Q: The target is a PaaI family thioesterase from Betaproteobacteria: MCEVDGGNGLIAQRAALAHELASAPGTLLTIPFLRHLGVQSVRYVPGDAVLRLPIEAHLENSFDMVHGGVTMTLLDVCMAMAARSVINESLAVSATGESHGVVTIEMKTSFLAPGMGTLFARGACLQKGASLLFCEGELFDLKGHLVATASGTFKAIRRKESLQAKAA

The starting minibinder is: MKISEAERERRVREAKAEFDEADREYDAFYNRIARKAERIMEETGSDDLHEAYRKAMTPEDREELRRVDRKVVEKHEKLMKAKRGEN

Predicted starting complex, target first:
Amino acid sequence: MCEVDGGNGLIAQRAALAHELASAPGTLLTIPFLRHLGVQSVRYVPGDAVLRLPIEAHLENSFDMVHGGVTMTLLDVCMAMAARSVINESLAVSATGESHGVVTIEMKTSFLAPGMGTLFARGACLQKGASLLFCEGELFDLKGHLVATASGTFKAIRRKESLQAKAA
Amino acid sequence: MKISEAERERRVREAKAEFDEADREYDAFYNRIARKAERIMEETGSDDLHEAYRKAMTPEDREELRRVDRKVVEKHEKLMKAKRGEN
Repeated sequence: MCEVDGGNGLIAQRAALAHELASAPGTLLTIPFLRHLGVQSVRYVPGDAVLRLPIEAHLENSFDMVHGGVTMTLLDVCMAMAARSVINESLAVSATGESHGVVTIEMKTSFLAPGMGTLFARGACLQKGASLLFCEGELFDLKGHLVATASGTFKAIRRKESLQAKAA
Repeated sequence: MKISEAERERRVREAKAEFDEADREYDAFYNRIARKAERIMEETGSDDLHEAYRKAMTPEDREELRRVDRKVVEKHEKLMKAKRGEN
């Protein structure tokens, strides 16, 4: 059982993950806003996705953007990617060539602290039902300090009508 | 890119010391900004954390943030290379 915030062990685990992923190879996202900021996917495995937001975004934009729309978008996208990773794992086994996207049904965000420096948004898919996926997200810095947390419910839809991120 | 085990261990110890120093510098910077923001909120009576941090950060602080952030990343990469026996 794992808590999203709280103890020193969780902070240390986030910091270790952040350090490992700070220089990891990444893939640019297709969402124009995040792409222009240089946000990259640096981890994408079944049930787990991490985005990296470079320090330049803070220096080129006000901290208000990081604490508002950027924060919500990062958390939505990382959770959606985590959900999609679970769906695509199943479809990859079928070898049909088809895949599914997801759309956000509901999302709740808690804003905890201003984000400074390089930031990471981690999405985890906690449970998959027939067509609904339940996820949590965390936005944290190089030291593992939480900037924001989120929870969300996502619905699987067919690839032709979906986008990797919700809003595109 | 292979080196002796003794040399690898030496490089790991050195890189870890450098990383730990960079980590402490980052912490010191973070705590300094946090304390400035806290004083701003106390002096103004505001509970707006985002505004307080924005006011606390001078242009010089933004430049220092860039330096300490990059240093942590660079020293961690050096440590990982040393652990893998690369250099």

A: All structures and binding effects here are predicted, not measured, and may be mistaken.

Q: Is the Y30Q/E38Q design worth synthesizing for tighter binding?

A: Likely yes: it is predicted to bind better and becomes the working design. In the binder's first helix, Tyr30 rests against target Met116 and His145, whereas Gln30 hydrogen-bonds to target Asp141. Binder Tyr26 also gains contact with target Leu142. Position 38 has no lasting contact either way, so the new hydrogen bond is a plausible cause, though neither substitution is tested alone.

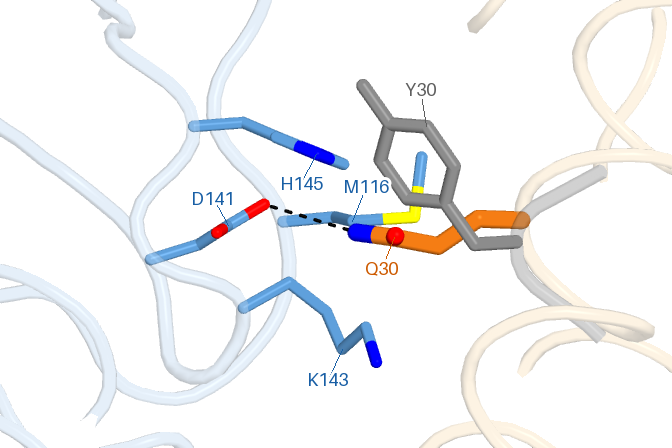
Y30Q near target Met116, Asp141 and His145, with the old side chain gray, the new one orange and target residues blue. These views use one predicted model apiece and draw its polar contacts as dashes; the description keeps to bonds found in a majority of the models.

Q: Is it correct that L49I/H50F outperforms the working design?

A: No, it is predicted to underperform badly. In the second helix, Ile49 keeps leucine's contact with target Pro114. Binder His50 touches that proline and hydrogen-bonds to target His67, while Phe50 only leans on His67. Phenylalanine's ring lacks histidine's polar nitrogens, which may contribute to the pair's decline.

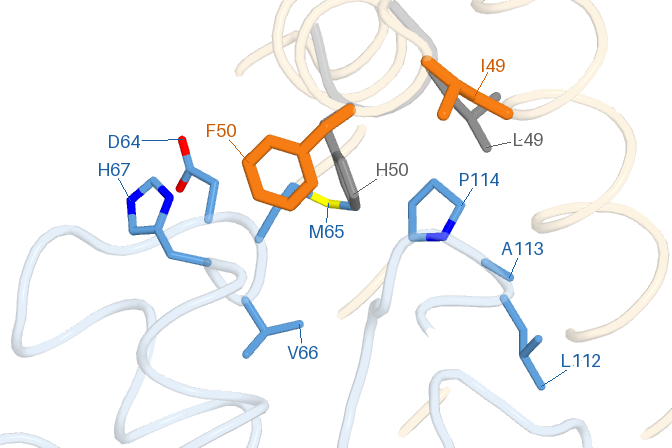
L49I/H50F near target Asp64, His67 and Pro114.

Q: Is the R54Y version a better binder than the working design?

A: No, it is expected to be far poorer. Arg54, in the second helix, lies against target Asp64, and the tyrosine design cannot be placed reliably. A positive charge probably suits that acidic neighbor better than a bulky neutral ring.

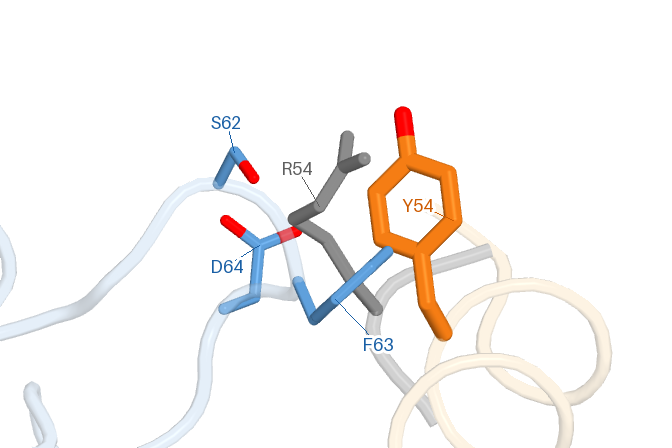
R54Y beside target Phe63 and Asp64.

Q: In which direction does H76L push binding?

A: Upward, by prediction, so Leu76 joins the working design. Both side chains reach from the third helix to target His19, and leucine may fit that ring better. The contacts don't settle it: binder Asp69 gains one with target Gly117, but binder His50 loses packing with target His67, binder Leu65 with Gly117, and binder Glu77 its hydrogen bond to target Ser23.

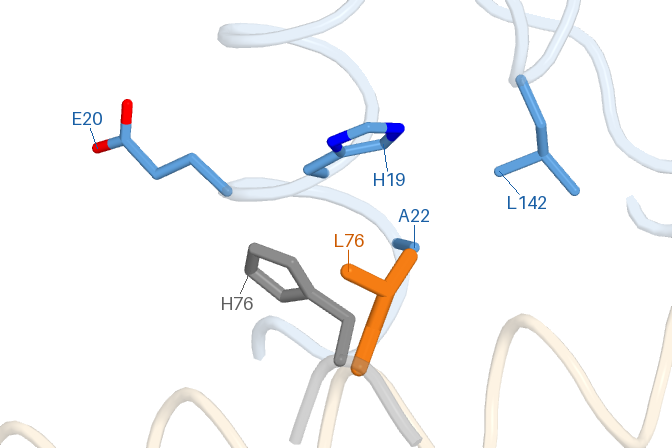
H76L beside target His19 and Ala22.

Q: How would you rate L76M as a modification?

A: Very harmful to predicted binding. Methionine still meets target His19, so the contacts offer no explanation. Both residues are hydrophobic, suggesting that leucine's compact, branched shape matters.

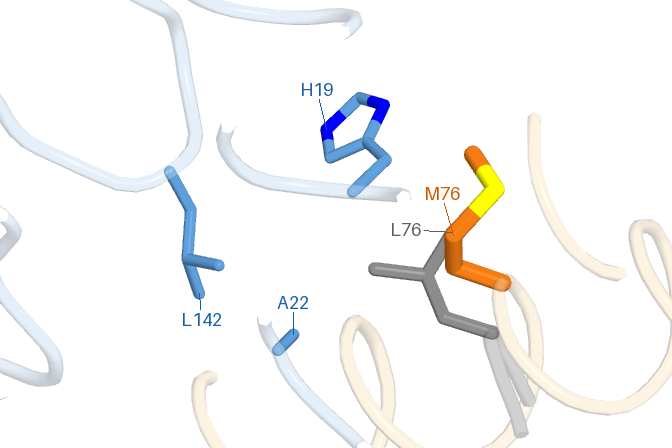
L76M near target His19, Ala22 and Leu142.

Q: I'm thinking about F29R. Worth it?

A: Probably not; binding is predicted to fall sharply. Phe29, in the first helix, only grazes target Met116, yet the arginine design has no dependable binding geometry. The ring may support the binder's own fold, or a charge may be unwelcome beside methionine.

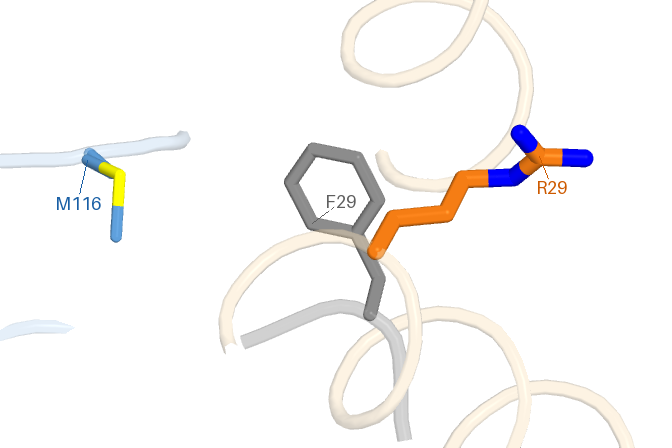
F29R beside target Met116.

Q: Would R62W/E77D be worth making to tighten binding?

A: Likely yes. Predicted binding improves, and both third-helix substitutions carry forward. Arg62 forms a salt bridge with target Asp64, while Trp62 lies against target Glu60 and Phe63. Asp77 touches target Ser23, as Glu77 does. Binder His50 and Arg54 now also reach Phe63, and His50 regains packing with target His67. Enclosing that exposed phenylalanine may outweigh the lost salt bridge, although the two substitutions' effects cannot be separated.

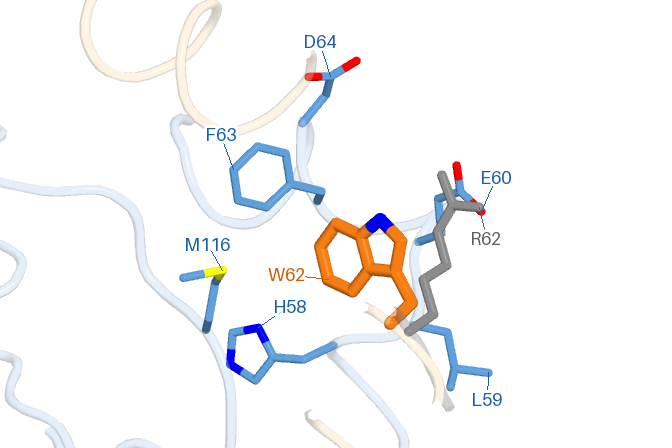
R62W near target Glu60, Phe63 and Asp64.

Q: Is it fair to say Y26F/R70Y outperforms the working design?

A: No, its computed binding is much weaker. In the first helix, Tyr26 contacts target Leu142 and Lys143, whereas Phe26, lacking the hydroxyl, meets target Met116. In the third, Tyr70 touches target Ile55 and replaces arginine's salt bridge to target Glu56 with a hydrogen bond. Binder Ile33 gains Met116, but binder Met57, Val72 and Val73 lose target Met116, Leu142 and Ala22, respectively. Together, the substitutions seem to shift how the binder sits.

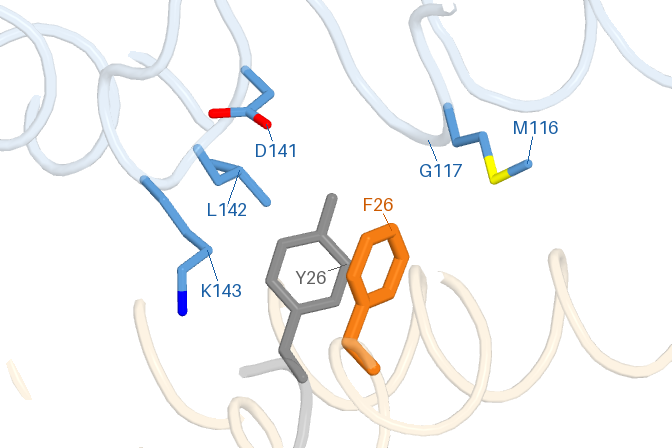
Y26F near target Met116, Leu142 and Lys143.

Q: Does Y26Q/W62E make a better binder than the working design?

A: No, a far poorer one in the prediction, with no trustworthy placement. It removes the binder rings covering target Leu142 and Lys143 on one side and target Glu60 and Phe63 on the other. The new glutamate might also repel Glu60.

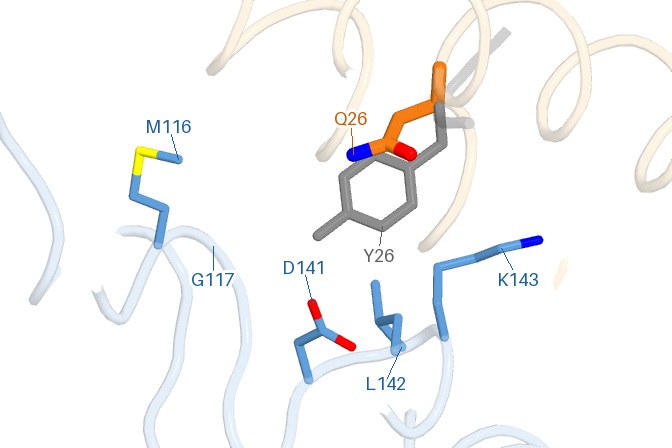
Y26Q laid onto the earlier design's pose, near target Leu142 and Lys143.

Q: Which way does D69E move binding?

A: Steeply downward, as modelled. Asp69, in the third helix, nestles against target Ile55 and Gly117 and hydrogen-bonds to the backbone and side chain of target Thr118. Glu69 keeps those bonds but trades Ile55 and Gly117 for target Leu142. Binder Arg66 gains a salt bridge to target Glu56, while binder Tyr26 and Asp27 lose target Leu142 and Lys143, respectively. The extra methylene probably nudges the surrounding interface out of place.

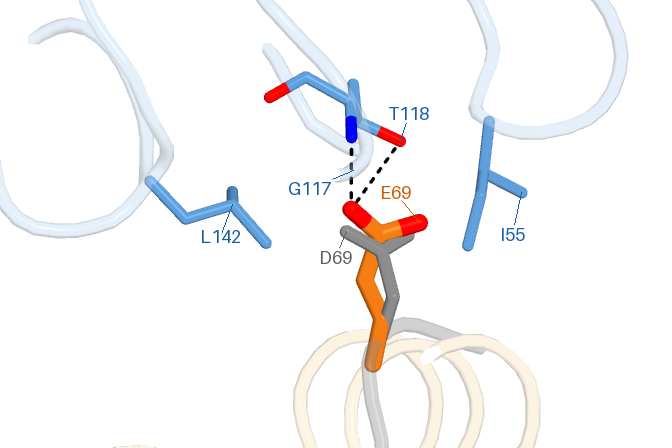
D69E near target Ile55, Gly117, Thr118 and Leu142.

Q: How does D69R/V73S rate?

A: Most likely very harmful, and no convincing complex is predicted. Arginine is long and cannot accept hydrogen bonds from target Thr118 as aspartate can. One helical turn along, serine replaces the valine's nonpolar surface against target Ala22. Either could hurt.

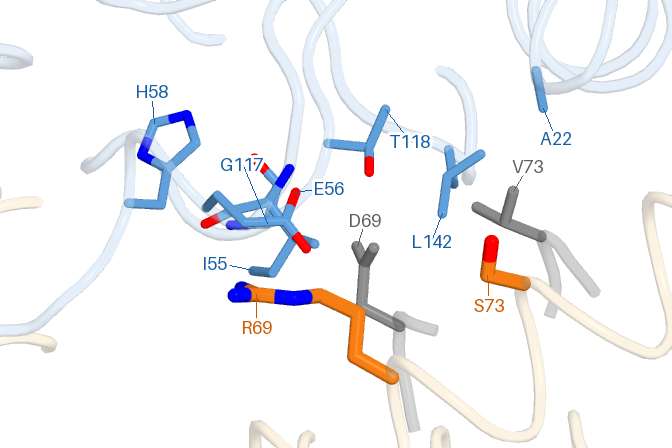
D69R/V73S laid onto the earlier design's pose, near target Ala22, Ile55 and Thr118.

Q: What about R70K? Worth it?

A: Not for binding; essentially no change is expected, so Arg70 stays. Lysine preserves the salt bridge to target Glu56 and adds contact with target Ile55. Either positive side chain appears to serve.

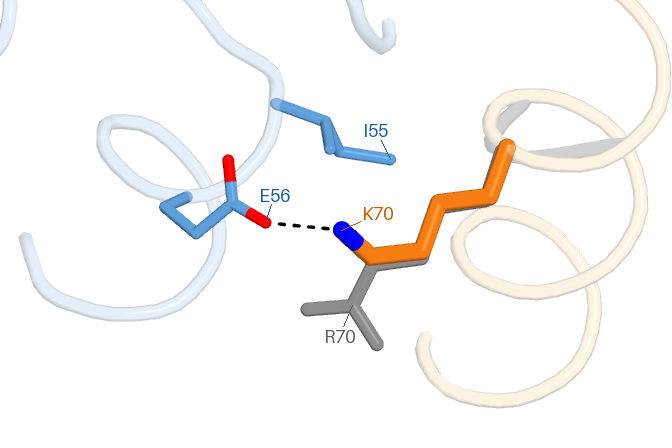
R70K beside target Ile55 and Glu56.

Q: If I want tighter binding, should I synthesize W62S/D69F?

A: No, it is predicted to bind far worse, and its position on the target is uncertain. Serine is too small to replace tryptophan against target Phe63, and phenylalanine cannot reproduce aspartate's hydrogen bonds to target Thr118. Both losses may contribute.

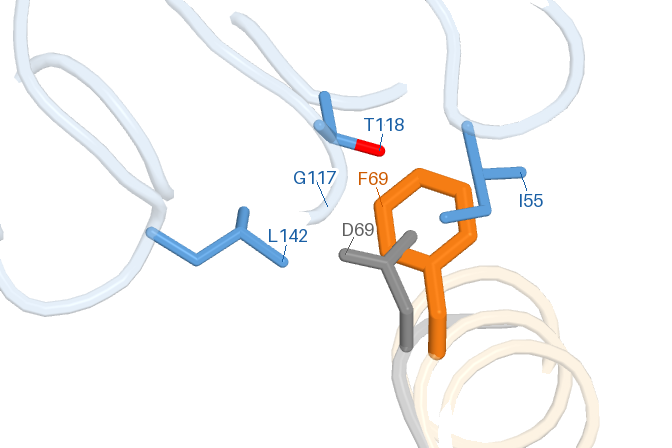
D69F laid onto the earlier design's pose, near target Gly117 and Thr118.

Q: Is it correct that Y53K/L65T beats the working design?

A: No, it is predicted to trail far behind, without a reliable docked arrangement. Tyr53, in the second helix, covers target Pro114 and Met116, while Leu65, in the third, covers target Ile55, Met116 and Gly117. A charged residue and a small polar one probably suit this largely nonpolar patch poorly.

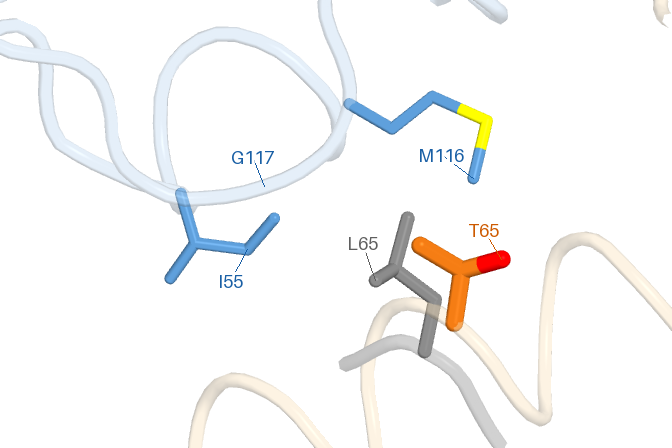
L65T near target Ile55, Met116 and Gly117.

Q: Is the H50A version a better binder than the working design?

A: No, it is modelled as poorer. Binder His50 by now touches target Phe63, Asp64 and His67 and hydrogen-bonds to Asp64. Alanine merely brushes target Met65, and binder Arg54 loses Phe63 too. Histidine seems to supply both bulk and a polar partner.

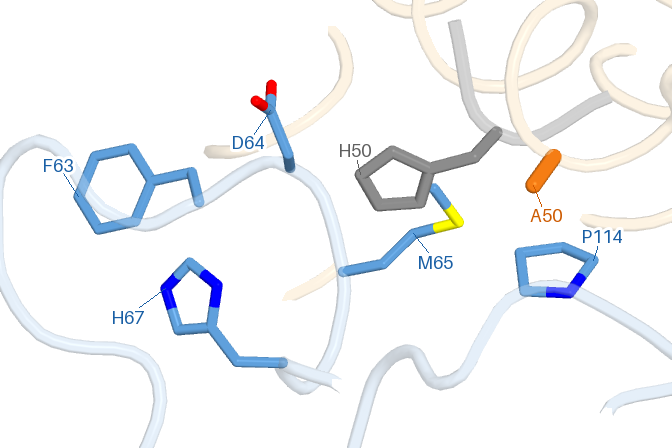
H50A near target Phe63, Asp64, Met65 and His67.

Q: In which direction does L76K push binding?

A: Downward, by prediction. Lysine still reaches target His19, but binder His50 and Arg54 lose target Phe63, and binder Asp69 loses target Gly117. As with methionine, a long, flexible chain may seat less well than leucine.

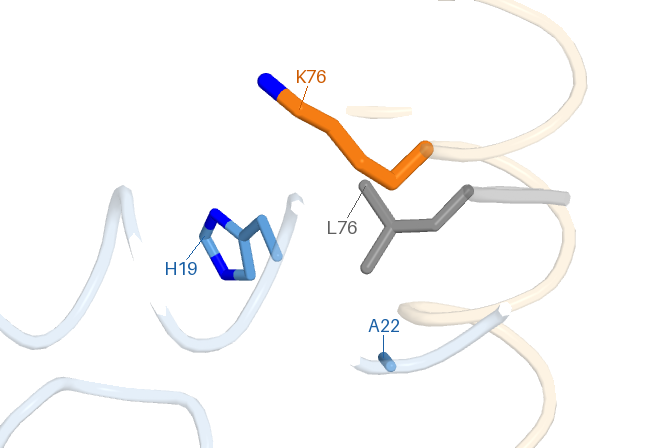
L76K beside target His19 and Ala22.

Q: How do you rate R54I?

A: Harmful to predicted binding. Binder Arg54 lies against target Phe63 and forms a salt bridge with target Asp64. Isoleucine scarcely reaches Asp64, and binder His50 also loses Phe63. With the tyrosine result, this suggests that reach and positive charge matter here.

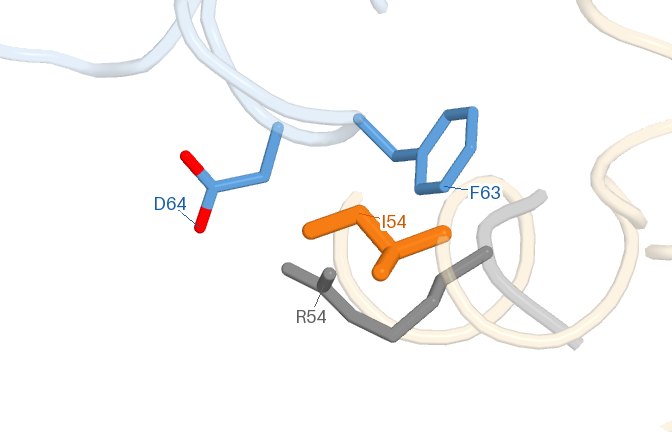
R54I beside target Phe63 and Asp64.

Q: I'm considering L65K. Worth it?

A: Probably not; a large drop in binding is predicted, with no well-defined complex. Lysine would put a charge where leucine covers target Ile55, Met116 and Gly117, and burying it there is likely costly.

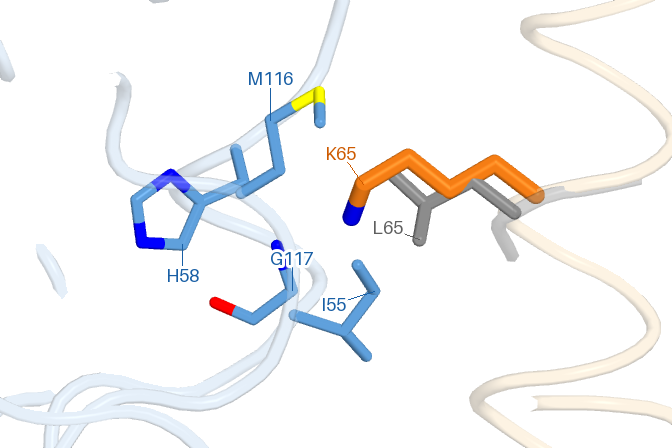
L65K laid onto the earlier design's pose, near target Ile55, Met116 and Gly117.

Q: Which design comes out best overall?

A: The one carrying Y30Q/E38Q/R62W/H76L/E77D, predicted to bind far better than the start. Its sequence is: MKISEAERERRVREAKAEFDEADREYDAFQNRIARKAQRIMEETGSDDLHEAYRKAMTPEDWEELRRVDRKVVEKLDKLMKAKRGEN

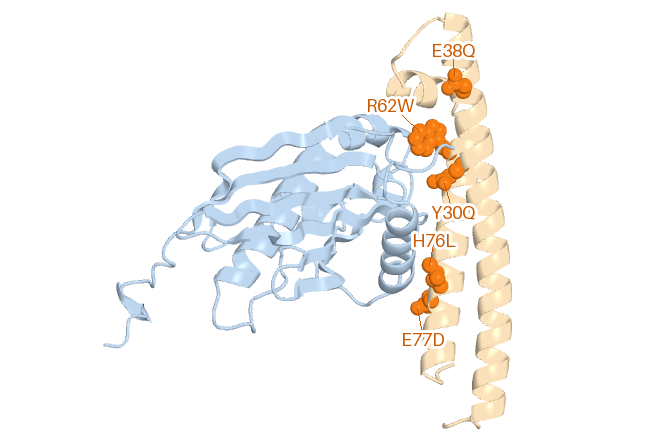
The whole final complex, with the target pale blue, the binder pale orange and side chains differing from the start as orange spheres.

Q: What does this target want from a binder?

A: The predictions favor a short hydrogen-bond acceptor, Asp69, against target Thr118, with hydrophobic cover from binder Tyr53 and Leu65 around target Met116. Near target Phe63 and Asp64, they favor a polar ring at binder position 50, a long positive side chain at 54 and probably tryptophan at 62. They also favor branched Leu76 against target His19, and arginine or lysine at 70 facing target Glu56. Binder Tyr26 beside target Leu142 and Lys143, and binder Gln30 beside target Asp141, look useful, though that evidence comes from paired substitutions.

They disfavor lengthening binder residue 69, putting positive charge at 29 or 65, shrinking 50, removing the charge at 54, and placing long, flexible chains at 76.